# Reading a Nanobody Interface, One Step at a Time

The target is a phosphopantetheine-binding protein from Thermodesulfobacteriota.

Target sequence: MELIEELKQLMLEVGVEPAVVEQLDPSRLLAQQGVDSLDGPAFVMAVERRYGINISDADALRLKTLENFADRIGAGR

Starting nanobody, numbered sequentially along the chain: EVQLVESGGGLVQPGGSLRLSCAASGRLNNNVTMGWFRQAPGKGRELVASIYLGTGRAYYPDSVEGRFTISRDNAKRMVYLQMNSLRAEDTAVYYCAAKLVIRPGVSEKYWGQGTQVTVSS

Backbone model:
């Protein structure tokens, strides 16, 4: 399974609506695609737990697209 | 149901500080993100801080420029917003909000009634 698809599954797990998740474009801003502004902290935590990485508060501010998260996960291998 | 009640708003001079409180009651667990939003007259509602109650992980948009701090007290079911170095542009009604994850793909969102913050000479 591609990393982007895993991230979409994590979006579901943190409560993002399926219709929103199905339409997510990995290169576009999550905030412009219906991801609630309150979803950020839970999603960052879910990514940290799933991939065994630490995302600093400063790094989290720069993670605005699914591709950003995927790149961060790759960098922390 | 979850109920949210804000307090701590008021009139403050530029450069001053204020601390807002949000009391949560009802069916709440730690799998919830809470936040503060503000709405100035004629403008949309914007997020100013959020916190995941399970870990205390906080998020702040660039617009608050490090002047605001959100914190939690899970035992008291309280969330706080410390606002420092206040400016006239911070004048708004401030709302507490919570997003509770029920199950994958399903969440519920709750709002408080709002508390007015006015920054004026």
């Amino acid at each position: 399974m591609e990393l982007i698809e895993e991230l979409k599954q994590l979006m579901l797990e943190v409560g993002v609506e399926p219709a929103v998740v199905e339409q997510l474009d990995p290169s576009r801003l999550l905030a412009q695609q219906g991801v609630d502004s309150l979803d950020g902290p839970a999603f960052v935590m879910a990514v940290e737990r799933r991939y065994g990485i630490n995302i600093s508060d400063a790094d989290a501010l720069r993670l605005k697209t699914l591709e950003n998260f995927a790149d961060r996960i790759g960098a922390g291998r | 149901e979850v109920q949210l009640v804000e307090s701590g708003g008021g009139l403050v001079q530029p450069g001053g500080s204020l601390r807002l409180s949000c009391a949560a009651s009802g069916r709440l667990n730690n799998n919830v993100t809470m936040g503060w939003f503000r709405q100035a007259p004629g403008k949309g509602r914007e997020l100013v801080a959020s916190i995941y109650l399970g870990t205390g992980r906080a998020y702040y948009p660039d617009s608050v420029e490090g002047r605001f701090t959100i914190s939690r007290d899970n035992a008291k079911r309280m969330v706080y917003l410390q606002m420092n170095s206040l400016r006239a542009e911070d004048t708004a009604v401030y709302y507490c909000a919570a997003k509770l994850v029920i199950r994958p793909g399903v969440s519920e969102k709750y709002w408080g009634q709002g508390t007015q913050v006015t920054v004026s000479s």

All structures and binding outcomes here are computed predictions, not measurements.

## Step 1

Q: Binder A98 grazes target L38, and binder G105 forms a backbone hydrogen bond with target L12. What do the CDR3 replacements A98->M and G105->S do?

A: Predicted affinity falls, so the starting design remains the reference, our running best. No reliable pose emerges, and either replacement could be responsible.

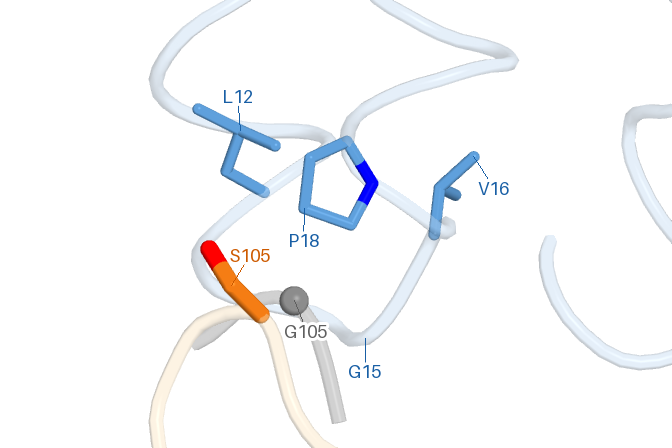
G105->S near target L12, G15, V16 and P18, with the old side chain gray, the new one orange and target residues blue. Each close-up shows one of several predicted models, with close polar atoms joined by dashes; only those that persist from model to model count as bonds in the text.

## Step 2

Q: In CDR3, P104 rests against target E13, next to G105 and its bond to target L12. How do P104->A and G105->D fare?

A: Predicted affinity drops sharply, and the binding pose is uncertain. Replacing both a rigid proline and a flexible glycine may reshape the loop.

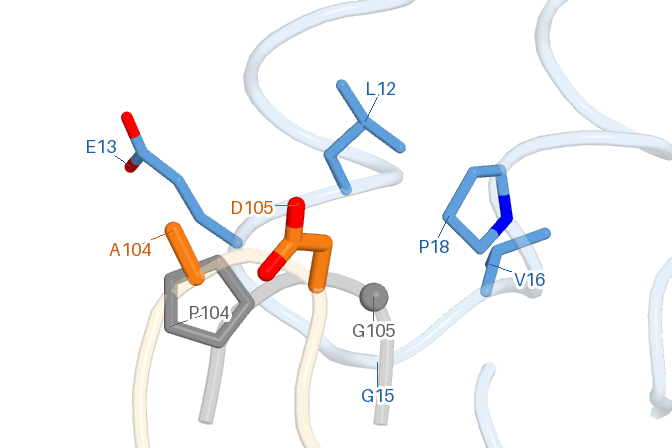
P104->A and G105->D near target L12, E13, G15, V16 and P18.

## Step 3

Q: Y52 in CDR2 lies against target P41, A42 and M45, while A97 in CDR3 brushes target L38. What follows from Y52->R and A97->P?

A: The variant is expected to be a weaker binder. R52 keeps the same partners, P97 presses against target L38, and binder S50 reaches target P41. Contacts do not explain the decline, though a charge may suit this nonpolar patch poorly.

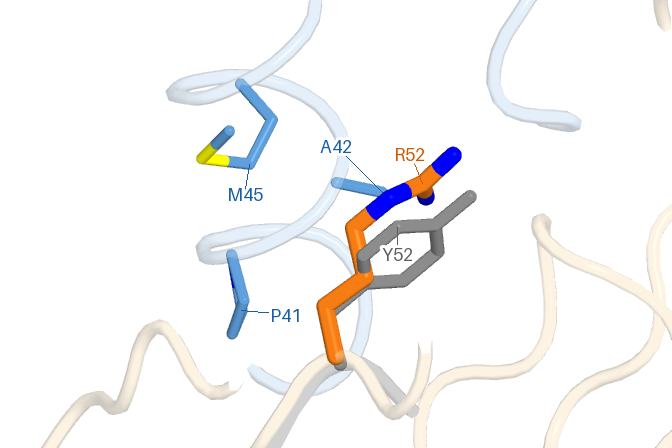
Y52->R beside target P41, A42 and M45.

## Step 4

Q: V101 in CDR3 touches target V14 and G15. What does the similarly sized but polar V101->T do?

A: Predicted affinity is about unchanged, and the reference stays. T101 still touches target V14 and hydrogen-bonds to its backbone, perhaps offsetting the lost contact with target G15.

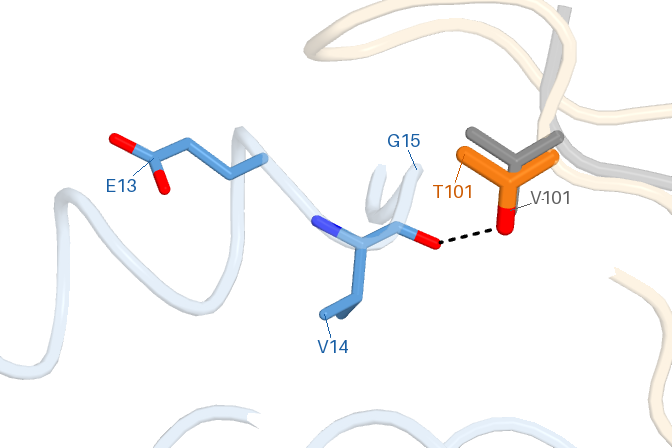
V101->T beside target E13, V14 and G15.

## Step 5

Q: P104 in CDR3 leans on target E13. What happens with P104->R alone?

A: Predicted affinity rises, making this the new reference. R104 forms a salt bridge with target E13, hydrogen-bonds to target Q9, and lies along L12 and E13. Its reach and positive charge probably suit this acidic helix, although binder V101 loses contact with target G15.

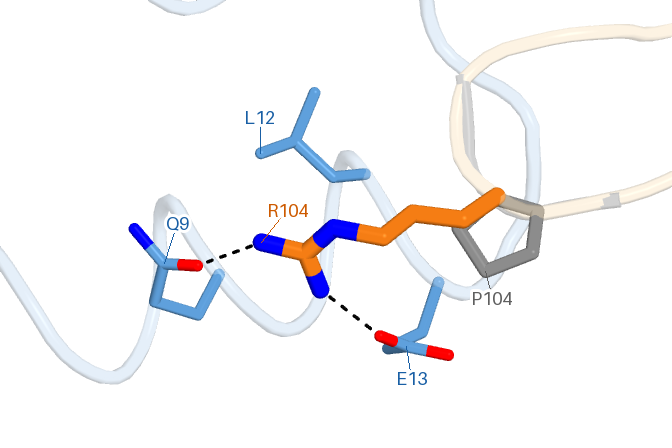
P104->R beside target Q9, L12 and E13.

## Step 6

Q: Neither N31 in CDR1 nor L100 in CDR3 touches the target consistently. What comes of N31->R and L100->K?

A: This design is expected to be a stronger binder, and both replacements enter the reference. R31 hydrogen-bonds to the backbone of target E13, while K100 finds no steady partner. Added positive charge may complement the acidic target, but this step cannot divide the credit.

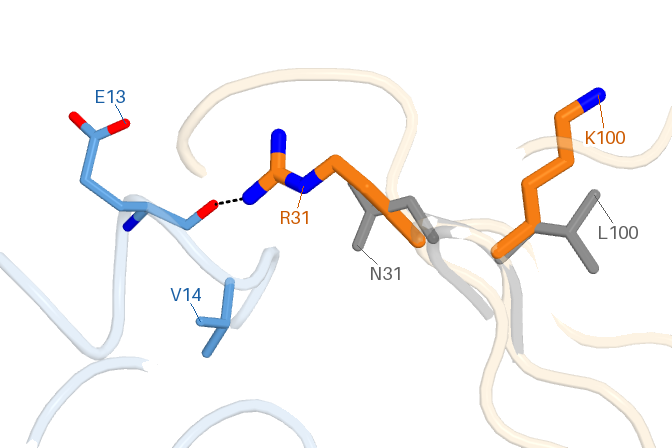
N31->R and L100->K with target E13 and V14.

## Step 7

Q: S107 in CDR3 touches target G15 and hydrogen-bonds to its backbone. What is the effect of S107->P?

A: Predicted affinity falls steeply, and no dependable pose is found. Proline cannot donate a hydrogen bond and restricts the backbone, either of which could unseat the loop.

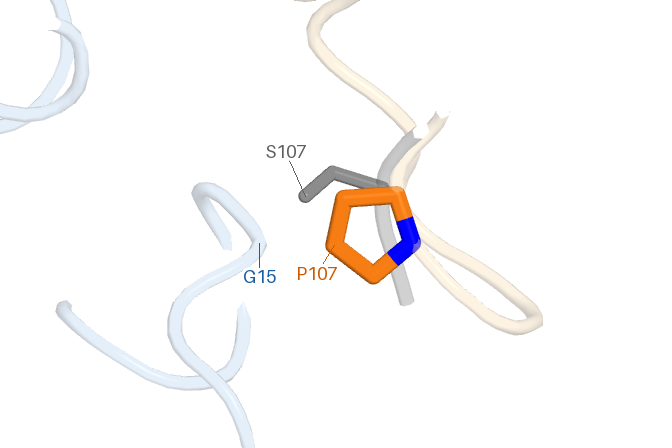
S107->P beside target G15.

## Step 8

Q: A58 in CDR2 only skims target D57. How does A58->L compare?

A: Predicted affinity holds about level, so the reference stands. L58 remains peripheral. Binder Y52 and R57 gain contact with target P41, and R57 with target V44, to no evident benefit.

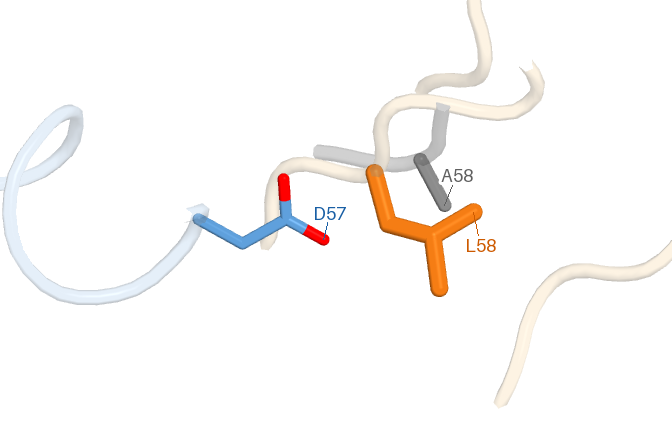
A58->L near target D57.

## Step 9

Q: Binder R57 in CDR2 forms salt bridges with target E48 and D57 and hydrogen-bonds to the target I55 backbone. Binder R104 engages target Q9, L12 and E13. What do R57->Y and R104->I bring?

A: The result is expected to be a much weaker binder. Y57 rests on target P41 and V44, and I104 on target L12 and E13. Both sites lose their salt bridges and hydrogen bonds, which nonpolar contact apparently cannot replace.

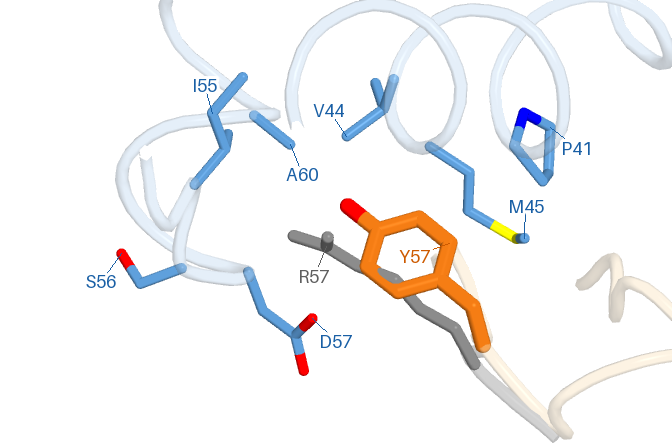
R57->Y among target P41, V44, M45, I55, S56, D57 and A60.

## Step 10

Q: G35 in CDR1 grazes target L38, and R103 in CDR3 grazes target L12 and G15. What about G35->Y with R103->I?

A: Predicted affinity suffers a large fall, with no trustworthy pose. Tyrosine may crowd the space near target L38, though losing the arginine could also matter.

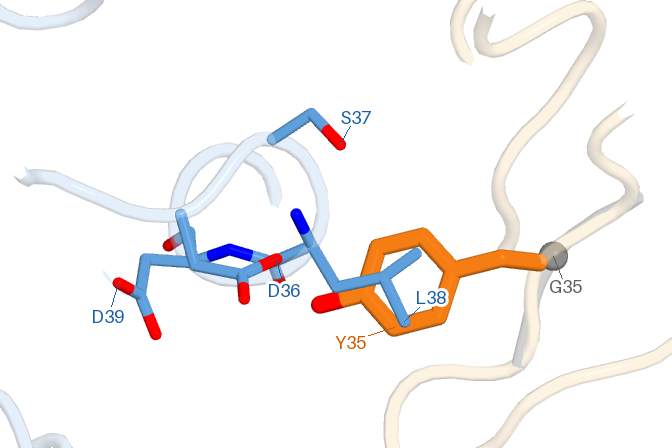
G35->Y laid onto the earlier design's pose, near target D36, S37, L38 and D39.

## Step 11

Q: A97, at the base of CDR3, lightly touches target L38. What does A97->Y do?

A: Predicted affinity falls markedly. Y97 presses on target L38, and binder Y52, R57 and V101 gain contacts. However, binder T33 loses target P41, and binder K99 loses its salt bridge with target D36. The bulky ring probably shifts how the binder sits.

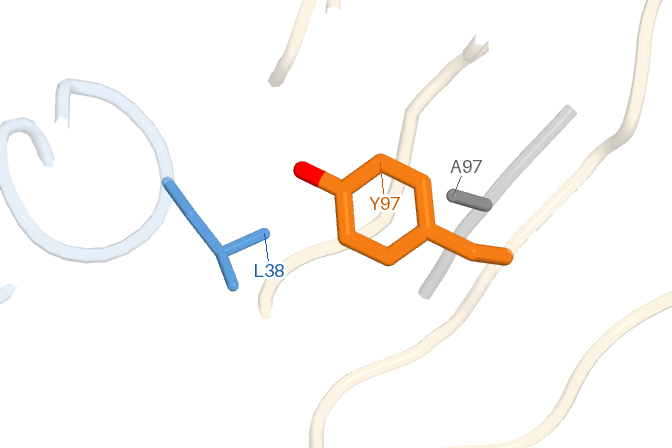
A97->Y beside target L38.

## Step 12

Q: T33 in CDR1 contacts target L38 and P41, and G105 in CDR3 bonds to the target L12 backbone. How do T33->D and G105->E fare?

A: A far weaker binder is expected, and its placement is unresolved. Both replacements bring negative charge to an acidic target, which may disfavor binding.

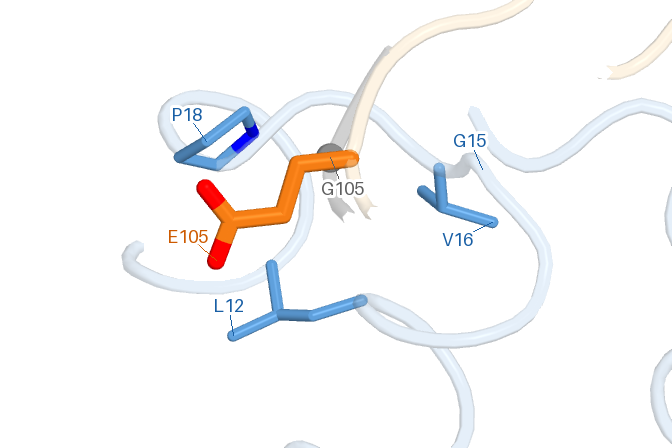
G105->E near target L12, G15, V16 and P18.

## Step 13

Q: R31 in CDR1 hydrogen-bonds to the backbone of target E13. What happens with R31->L?

A: Predicted affinity drops a long way. L31 has no steady partner, binder T33 loses target P41, and binder K99 loses its salt bridge with target D36. This suggests that R31 helps position the wider interface and contributed in step 6.

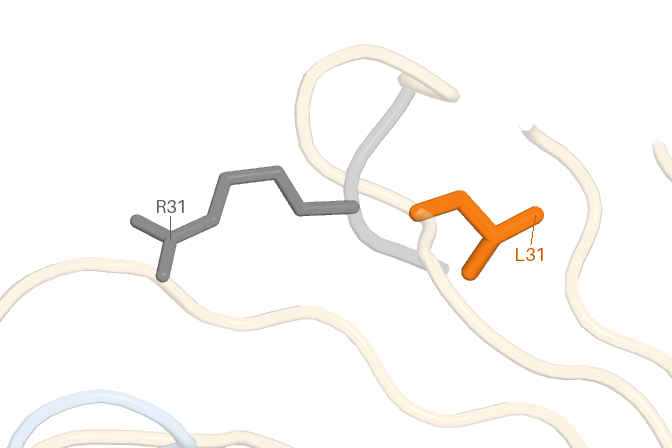
R31->L, with the old binder laid onto the new pose and no target residue close enough to draw.

## Step 14

Q: Y59 in CDR2 sits against target P41 and A60, and V101 in CDR3 against target V14. What do Y59->W and V101->I yield?

A: Predicted affinity rises, and the reference takes both. W59 covers target P41 and M45, while I101 keeps target V14. Binder T33, Y52 and T55 lose contact with target L38, A42 and M45, respectively. Larger nonpolar side chains may fit better, but neither is tested alone.

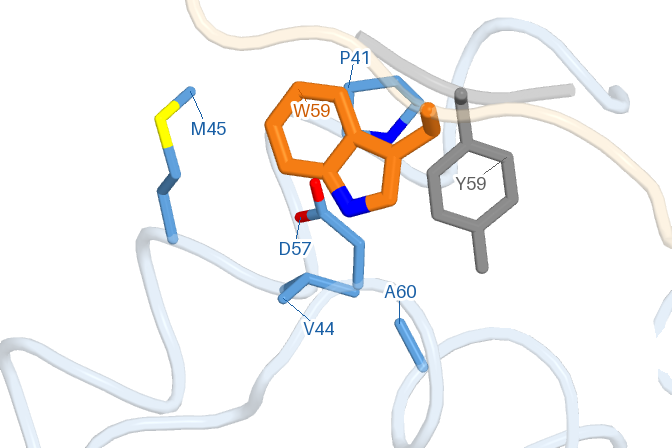
Y59->W among target P41, V44, M45, D57 and A60.

## Step 15

Q: R104 in CDR3 bonds to target Q9 and E13 and touches L12. What does R104->D do?

A: A weaker binder is expected. D104 still touches target E13, but like charges now sit together and the bond to Q9 is gone. As in step 5, positive charge appears to suit this site.

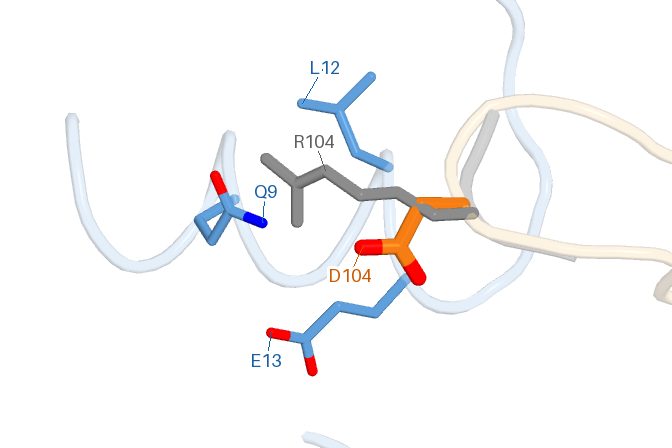
R104->D beside target Q9, L12 and E13.

## Step 16

Q: S107 in CDR3 still touches target G15 and bonds to its backbone. How does S107->P fare in the current reference?

A: Predicted affinity again plunges, leaving the pose uncertain. The replacements from step 14 apparently cannot compensate for losing this serine.

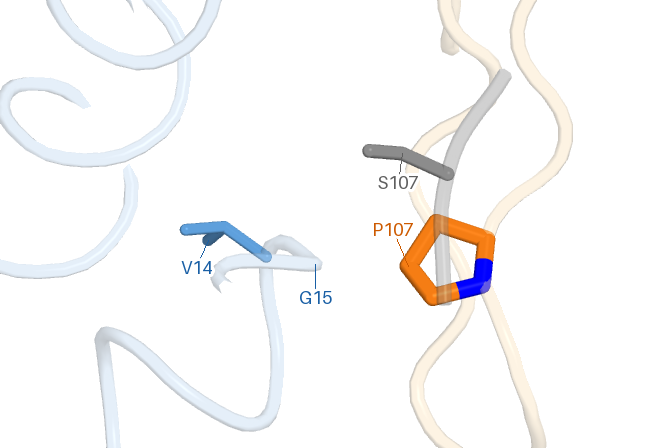
S107->P near target V14 and G15.

## Step 17

Q: G35 in CDR1 brushes target L38, and V106 in CDR3 brushes target G15. What follows from G35->A and V106->M?

A: Predicted affinity falls. Both contacts stay marginal. Binder K99 trades its salt bridge with target D36 for a hydrogen bond to the target V14 backbone, and binder K109 gains contact with target L38 while loosening against D36. A poorer grip on D36 may be the cost.

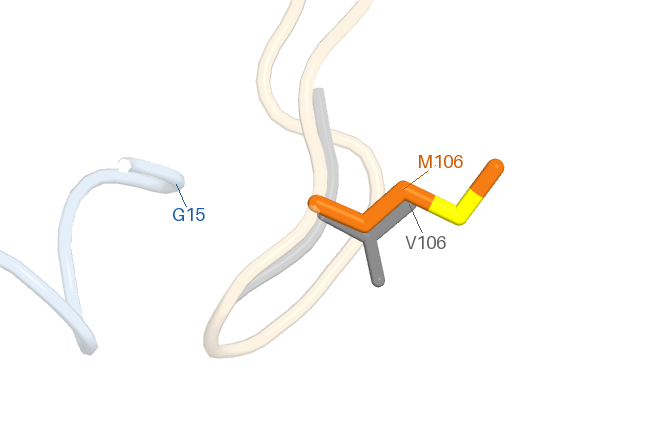
V106->M beside target G15.

## Step 18

Q: G54 in CDR2 has no consistent target contact. What does G54->S do?

A: The variant is expected to be a stronger binder and becomes the reference. S54 has no steady partner either, so contacts do not explain the gain. Serine might stabilize the loop.

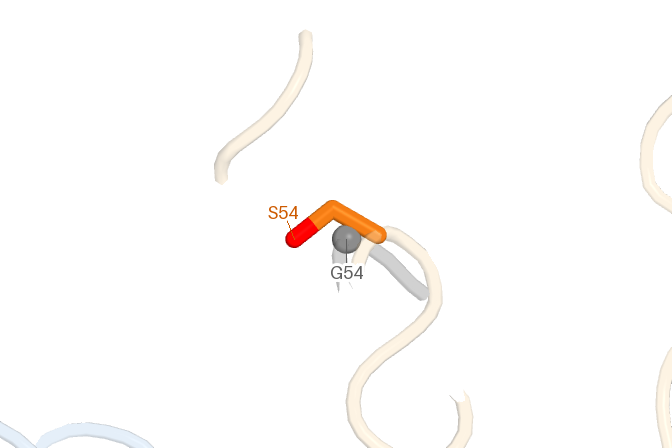
G54->S, with no target residue close enough to draw.

## Step 19

Q: G35 in CDR1 lies at the edge of target L38. What is the effect of G35->E?

A: Predicted affinity falls heavily, and no convincing pose remains. Since the tyrosine and alanine variants also decline, albeit alongside other replacements, space is probably tight. Nearby target D36 and D39 may also repel glutamate.

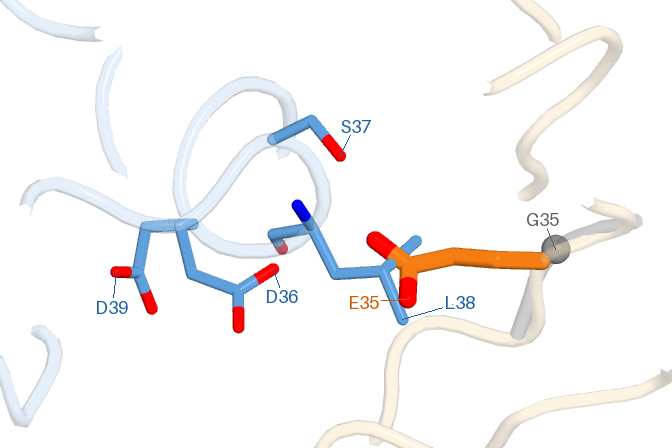
G35->E laid onto the earlier design's pose, near target D36, S37, L38 and D39.

## What this target wants

The best design comes from step 18 and carries N31->R, G54->S, Y59->W, L100->K, V101->I and P104->R. It is expected to be a far stronger binder than the start, with a confidently modelled interface.

Final sequence: EVQLVESGGGLVQPGGSLRLSCAASGRLNNRVTMGWFRQAPGKGRELVASIYLSTGRAWYPDSVEGRFTISRDNAKRMVYLQMNSLRAEDTAVYYCAAKKIIRRGVSEKYWGQGTQVTVSS

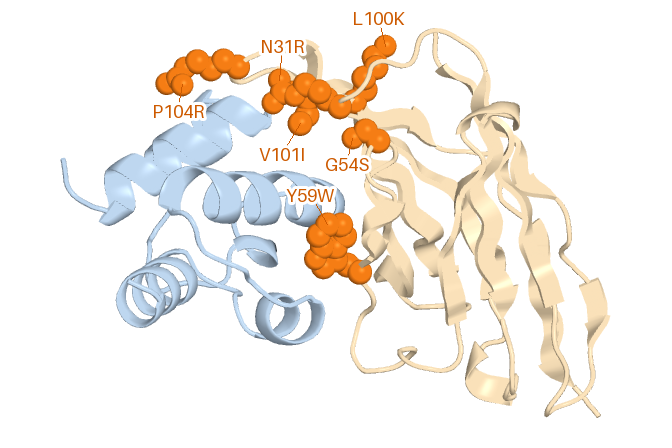
The whole final complex, with the target pale blue, the binder pale orange and side chains that differ from the start as orange spheres.

The predictions favor positive side chains facing the target's acidic residues: binder R104 at target E13, R57 at target E48 and D57, K99 at target D36 and D39, and K109 at target D36. They also favor hydrogen bonds to the target's backbone, from binder R31 to E13, G105 to L12 and S107 to G15.

For nonpolar contact, the favored design places binder Y52 and W59 over target M45, T33 and W59 on target P41, and I101 on target V14. Framework residues F37 and L47 meet target L38 and S37, though neither is varied. Binder S54 is preferred without a clear structural reason.

The predictions argue against enlarging binder G35, placing bulk at 97, proline at 107 or leucine at 31, and adding negative charge near the target's acids. Keeping G105 also looks prudent, although it is only ever replaced alongside another residue.